Tuning a minibinder against a Pseudomonadota S-adenosyl-L-methionine methyltransferase

The surface this binder covered on the methyltransferase ran from an acidic loop, through a short leucine-bearing strand, to a helical stretch rich in glycine and alanine. Such small residues leave backbone accessible and let a partner approach closely. The binder was a 69-residue design with three helices.

Target sequence: MSRLDSFIRRVTAQRDCLNAAAVLVRDLPGPVLEFGLGNGRTYDHLRSLLPDRQIFVFERQVAAHPDCIPPDECLLLGDLHETLDGAGAVIGAPAVLAHVDIGSGDPAANAELAAFLAPRLHKLMSTGGIVVSDQDLGIAEWEPVALPSGVRQGRYFMRRV

Starting binder: NGVSDLSTPEERRDFEAALYVYKHLMPHYLKRGVSPEEAVAIIARRLEKAGFPEMAIRLAEKKRREALA

Every structure and binding effect here was computed by a prediction model, not measured.

At the start, the binder's first helix placed Ala17 against target Asp85, Tyr20 against Thr83, and Val21 over Gly86, Ala89 and Val90. Binder His24 hydrogen-bonded to the backbone of target Glu73 and leaned on Leu76 and Val90, while binder His28 rested against Glu73. From the second helix, Arg46 hydrogen-bonded to the backbone of target Ala89 and Val90, and binder Leu47 and Ala50 sat against that same alanine. Each candidate was built on, and compared with, the best design so far, the incumbent.

Candidate 1. Carrying H24F+P36L+M55L, the binder was predicted to bind far worse than the starting design. Phenylalanine could not make the hydrogen bond from binder His24 to target Glu73, while binder Pro36 and Met55, in the second and third helices, had no lasting target contacts to lose. No reliable complex emerged, so an interface effect could not be separated from an effect on the binder's fold.

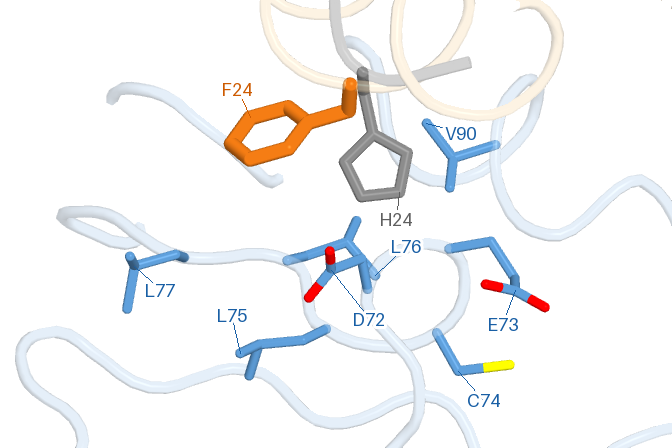
H24F laid onto the earlier pose near target Glu73, Leu76 and Val90, with the old side chain gray, the new one orange and target residues blue. Only one of the repeated predictions is pictured each time, with dashes for its possible hydrogen bonds; the text goes by what most predictions agree on, which may be fewer bonds.

Candidate 2. E16R+Y20R+V21A was expected to weaken binding severely. Binder Glu16 had no steady partner on the target, but Tyr20 and Val21 both lay against its helical stretch. Trading a ring for a flexible charge while shortening its neighbour may have removed too much packing, although no single change could be blamed.

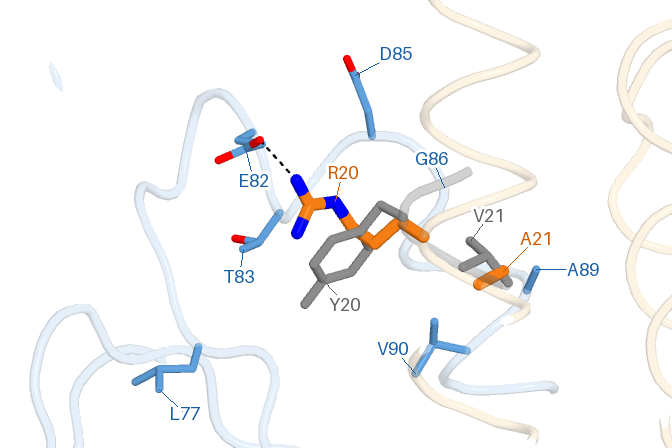
Y20R+V21A beside target Thr83, Gly86, Ala89 and Val90.

Candidate 3. A quick pass on L25F+R46Y suggested a large loss of predicted binding. Binder Leu25 had only grazed target Ala89 and Val90, whereas Arg46 had bonded to their backbone. Arginine's guanidinium group suits neighbouring backbone carbonyls, and a tyrosine hydroxyl was probably a poor substitute. The extra bulk at position 25 may also have mattered.

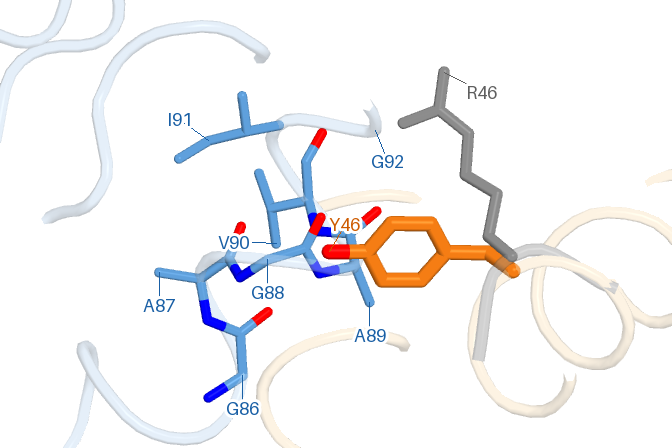
R46Y superimposed on the earlier pose, by target residues Gly86 through Gly92.

Candidate 4. With A17L alone, the binder was modelled as binding far worse than the incumbent. Binder Ala17 had fitted against target Asp85, and with leucine there the binder could not be placed with confidence. The likely reading was that a large, greasy side chain did not suit a close approach to a carboxylate.

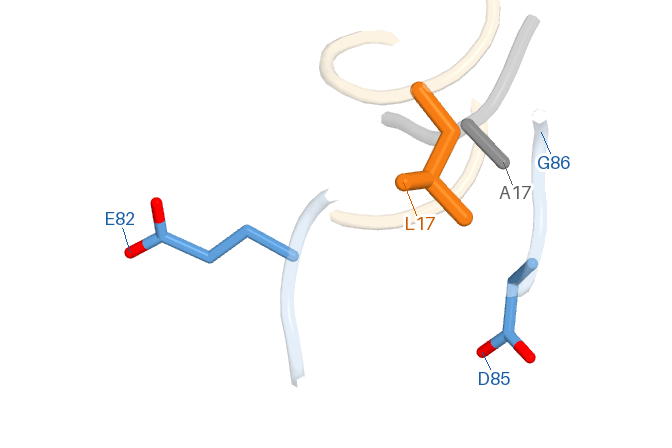
A17L with target Glu82, Asp85 and Gly86.

Candidate 5. L25M+R46Y+A50L was expected to cost a great deal of binding. Binder Arg46 and its backbone hydrogen bonds went again, this time with a flexible methionine at the lightly engaged position 25. Leucine in place of binder Ala50 may also have crowded target Ala89, but there was no dependable structure in which to check.

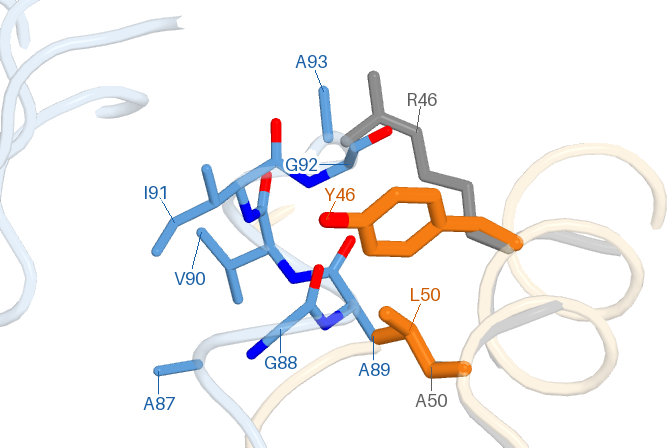
R46Y+A50L laid onto the earlier pose around target Gly88, Ala89 and Val90.

Candidate 6. On a quick pass, H24K+H28K+R46W seemed to hurt predicted binding badly. Both binder histidines had touched target Glu73, so lysines were a reasonable match in charge for the acidic loop. Tryptophan, however, could hardly reproduce the hold of binder Arg46 on the target backbone, and that loss could have masked whatever either lysine did.

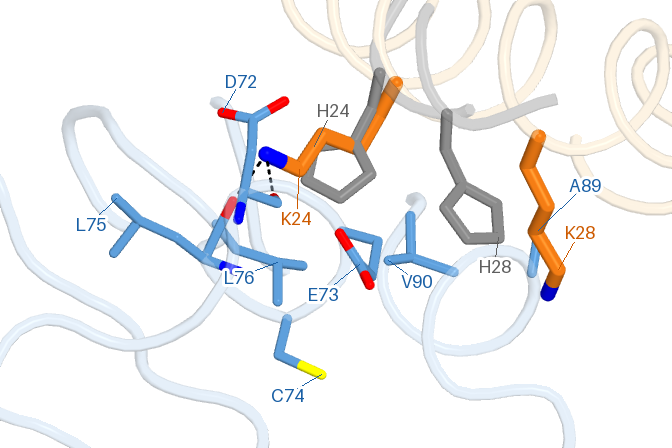
H24K+H28K near target Asp72, Glu73, Leu75 and Leu76.

Candidate 7. Carrying L25E+F52E, the binder was predicted to fall far behind the incumbent, still the starting design. Binder Leu25 had brushed target Ala89 and Val90, and Phe52, in a binder loop, had skimmed Asp85, Gly86 and Ala89. Such light contacts hardly explained the drop. Added negative charge near an acidic surface, or lost hydrophobic packing within the binder, seemed more plausible.

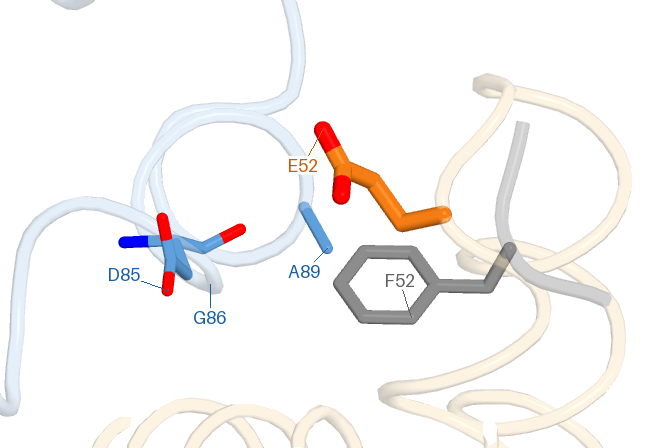
F52E overlaid on the earlier pose beside target Asp85, Gly86 and Ala89.

Candidate 8. V21A+H24K was expected to improve binding, and this design became the incumbent. Binder Ala21 kept only a faint touch on target Gly86, Ala89 and Val90. Binder Lys24 exchanged histidine's bond to Glu73 for hydrogen bonds to the backbone of target Asp72 and Leu75, added a salt bridge to Asp72, and still lay against Val90. Lysine's hydrocarbon stem and charged tip plausibly suited this border between nonpolar and acidic surface, though neither change was tested alone. Both had appeared in losing combinations, in candidates 2 and 6.

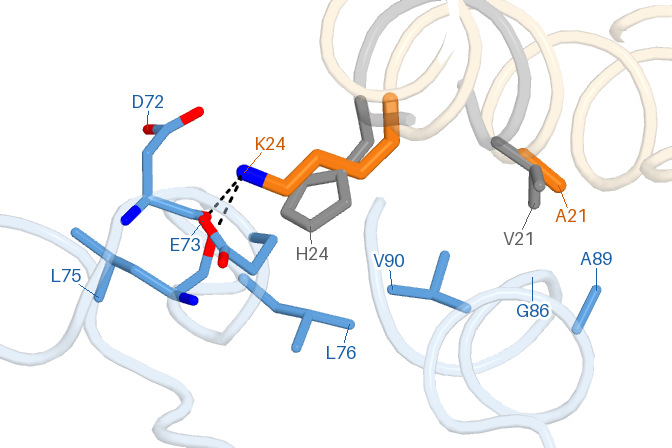
V21A+H24K with target Asp72, Leu75, Gly86, Ala89 and Val90.

Candidate 9. A quick look at Y20R+K24S+L25I pointed to much weaker predicted binding. In the new incumbent, binder Tyr20 covered target Thr83, Gly86 and Val90, and Leu25 had settled against Val90. Serine lacked both the reach and the charge of binder Lys24, so the salt bridge was lost while the packing around Val90 was probably disturbed as well.

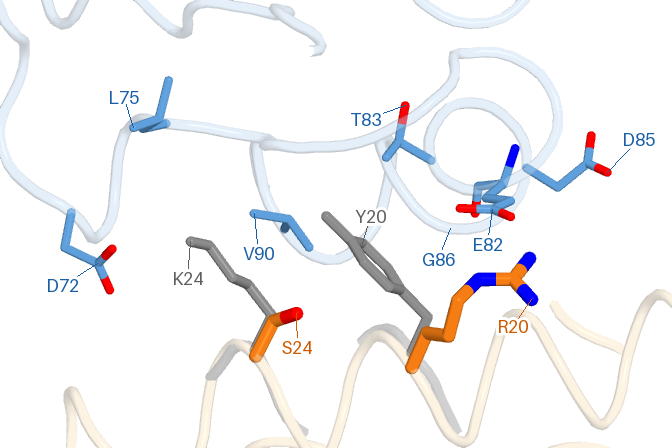
Y20R+K24S placed on the earlier pose, with target Asp72, Leu75, Thr83 and Val90.

Candidate 10. With A17R+H28I+R46M, the binder was computed to bind far worse than the incumbent. Binder His28 had been hydrogen-bonding to target Asp72, and Arg46 to the backbone of Ala89 and Val90. Neither nonpolar replacement could supply those bonds. Arginine also brought bulk to binder position 17, where leucine had already fared badly, so any of the changes might have contributed.

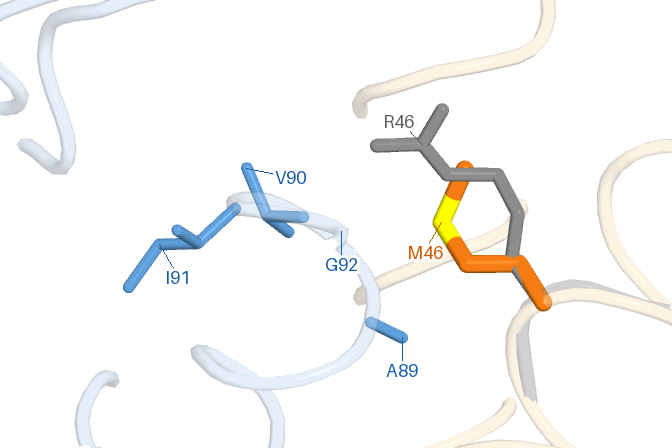
R46M laid onto the earlier pose next to target Ala89, Val90, Ile91 and Gly92.

Candidate 11. Y20R+H28R was expected to weaken binding sharply. It removed the binder's tyrosine ring from target Thr83, Gly86 and Val90, and its histidine ring from Asp72 and Glu73, and no convincing complex resulted. Extra positive charge facing an acidic patch apparently could not make up for the fit of one or both rings.

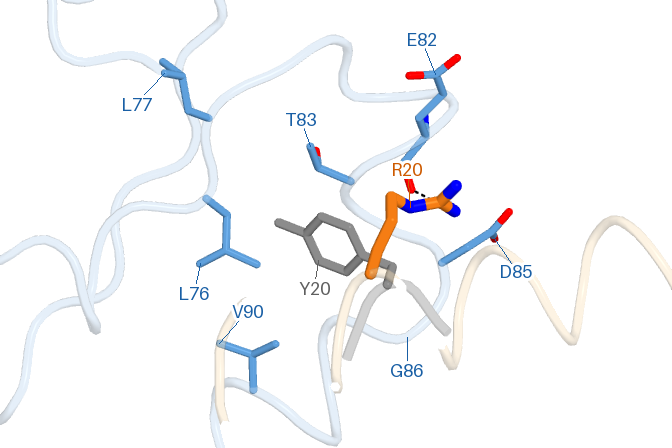
Y20R among target Glu82, Thr83, Gly86 and Val90.

Candidate 12. A quick pass on K24F indicated better predicted binding, and the change was carried forward. Binder Phe24 gave up lysine's hydrogen bonds and salt bridge and instead nestled against target Glu73, Leu75, Leu76 and Val90. A salt bridge from binder Arg32 to target Glu73 also disappeared. Covering the hydrophobic patch between strand and helix seemed to outweigh these polar losses, perhaps because charged groups pay heavily for shedding water. Phenylalanine here had been part of the losing candidate 1, but alongside Val21 and two other changes.

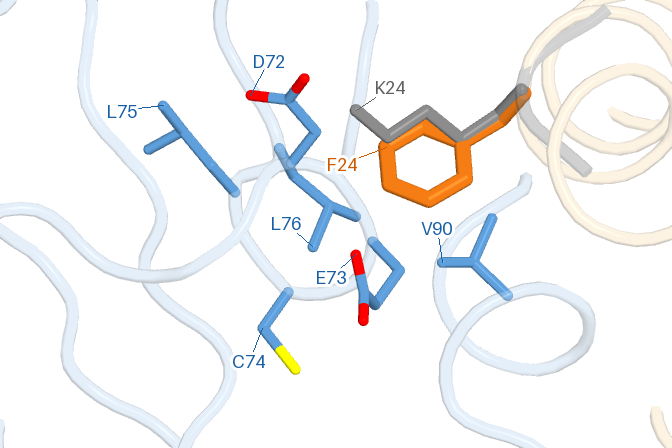
K24F with target Glu73, Leu75, Leu76 and Val90.

Candidate 13. Carrying P36L+M55L+R64Y, the binder was predicted to bind better than the incumbent and replaced it. None of these positions, in the second and third helices, held a steady target contact before or after. Elsewhere, binder Tyr20 slipped off target Val90 and binder Arg13 came near the like-charged target Arg120, so the contacts did not explain the gain. An effect on the binder's own fold was possible, but could not be assigned to any one change.

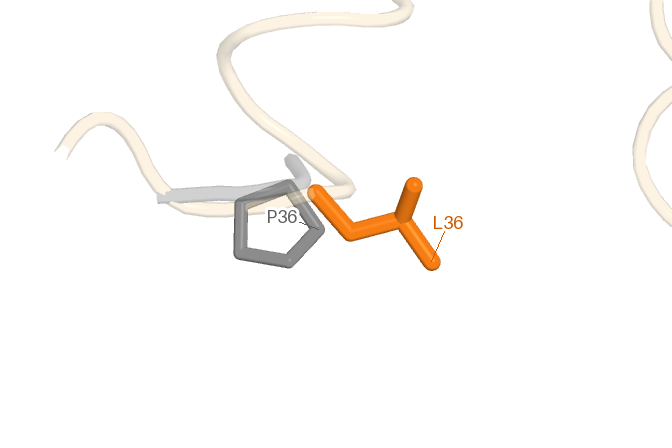
P36L, with no target residue near enough to be drawn.

Candidate 14. F24N was expected to weaken binding greatly. The binder's ring had spanned target Glu73, Leu75, Leu76 and Val90, and with asparagine no trustworthy placement was found. Histidine and lysine had both been accommodated here, so polarity alone was an unlikely cause. More probably, asparagine was too small and offered too little nonpolar surface.

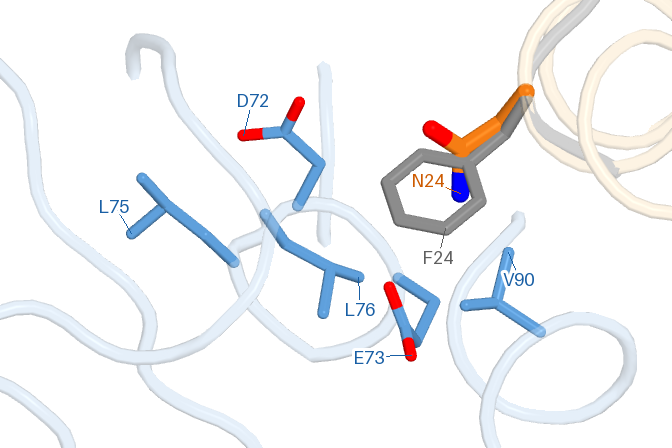
F24N superimposed on the earlier pose near target Leu75, Leu76 and Val90.

Candidate 15. At a quick look, Y20S+H28K+R46L seemed very damaging to predicted binding. Serine could not cover target Thr83 and Gly86 as binder Tyr20 had, lysine replaced a ring lying against Asp72 and Glu73, and leucine's side chain could not bond to the backbone of Ala89 and Val90. With so much of the interface altered, the individual costs remained unknown.

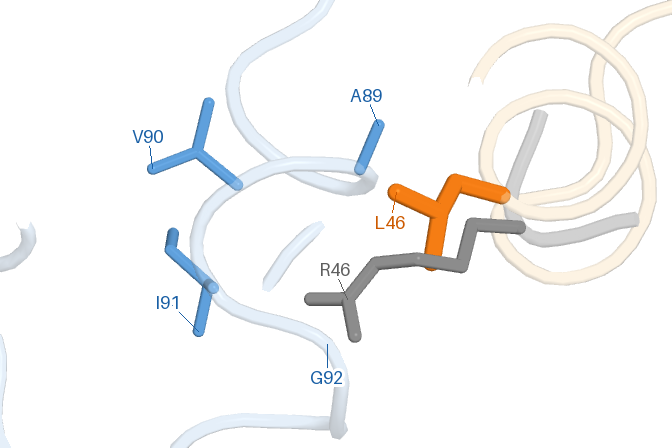
R46L beside target Ala89, Val90, Ile91 and Gly92.

Candidate 16. With A17G, the binder was modelled as binding about like the incumbent, and alanine was kept. Glycine only brushed target Asp85 and Gly86, where alanine had rested on Asp85, while binder Tyr20 regained its contact with target Val90. Set beside A17L, this suggested that staying small mattered more at position 17 than the methyl group itself.

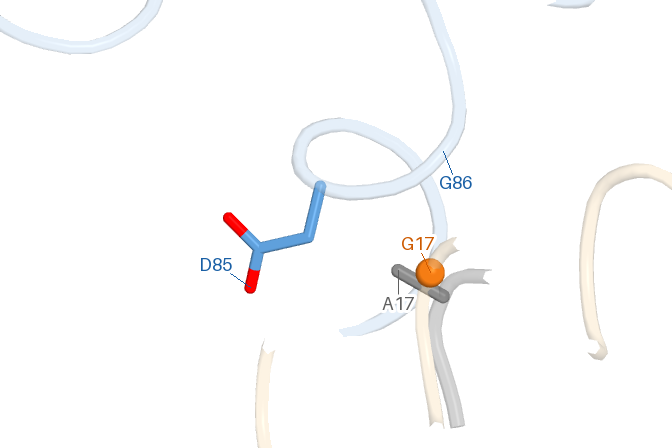
A17G next to target Asp85 and Gly86.

The best design overall was candidate 13, which carried V21A+H24F+P36L+M55L+R64Y relative to the start. It was predicted to bind far better than the starting binder, with a confidently modelled interface. It contained every change from the losing candidate 1, so V21A, R64Y or both must have altered how that set fared.

Final binder: NGVSDLSTPEERRDFEAALYAYKFLMPHYLKRGVSLEEAVAIIARRLEKAGFPELAIRLAEKKYREALA

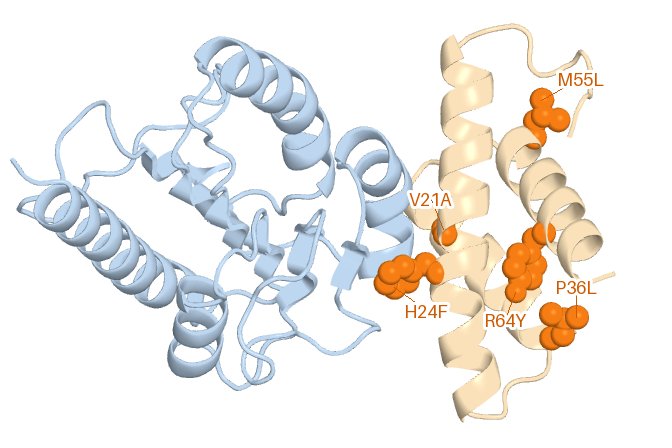
The whole final complex, with the target pale blue, the binder pale orange and side chains that differ from the start as orange spheres.

For this target, the predictions favored a large hydrophobic side chain at binder position 24, covering target Leu75, Leu76 and Val90. With alanine at binder position 21, phenylalanine did best, lysine was workable and asparagine did poorly. The favored binder also kept Tyr20 over target Thr83 and Gly86, His28 against the acidic loop, and Arg46 bonding to the backbone of Ala89 and Val90. Every candidate that replaced one of those three lost heavily, though always with other changes present. Binder Leu25, Leu47 and Ala50 completed the nonpolar cover around target Ala89 and Val90, and position 17 was best kept to alanine or glycine.

The predictions argued against bulk at position 17, a short polar residue at 24 and, less directly, acids at 25 and 52 or trading interface rings for positive charge. They also favored exploring positions away from the interface, and giving a second chance to changes that had failed only in combination.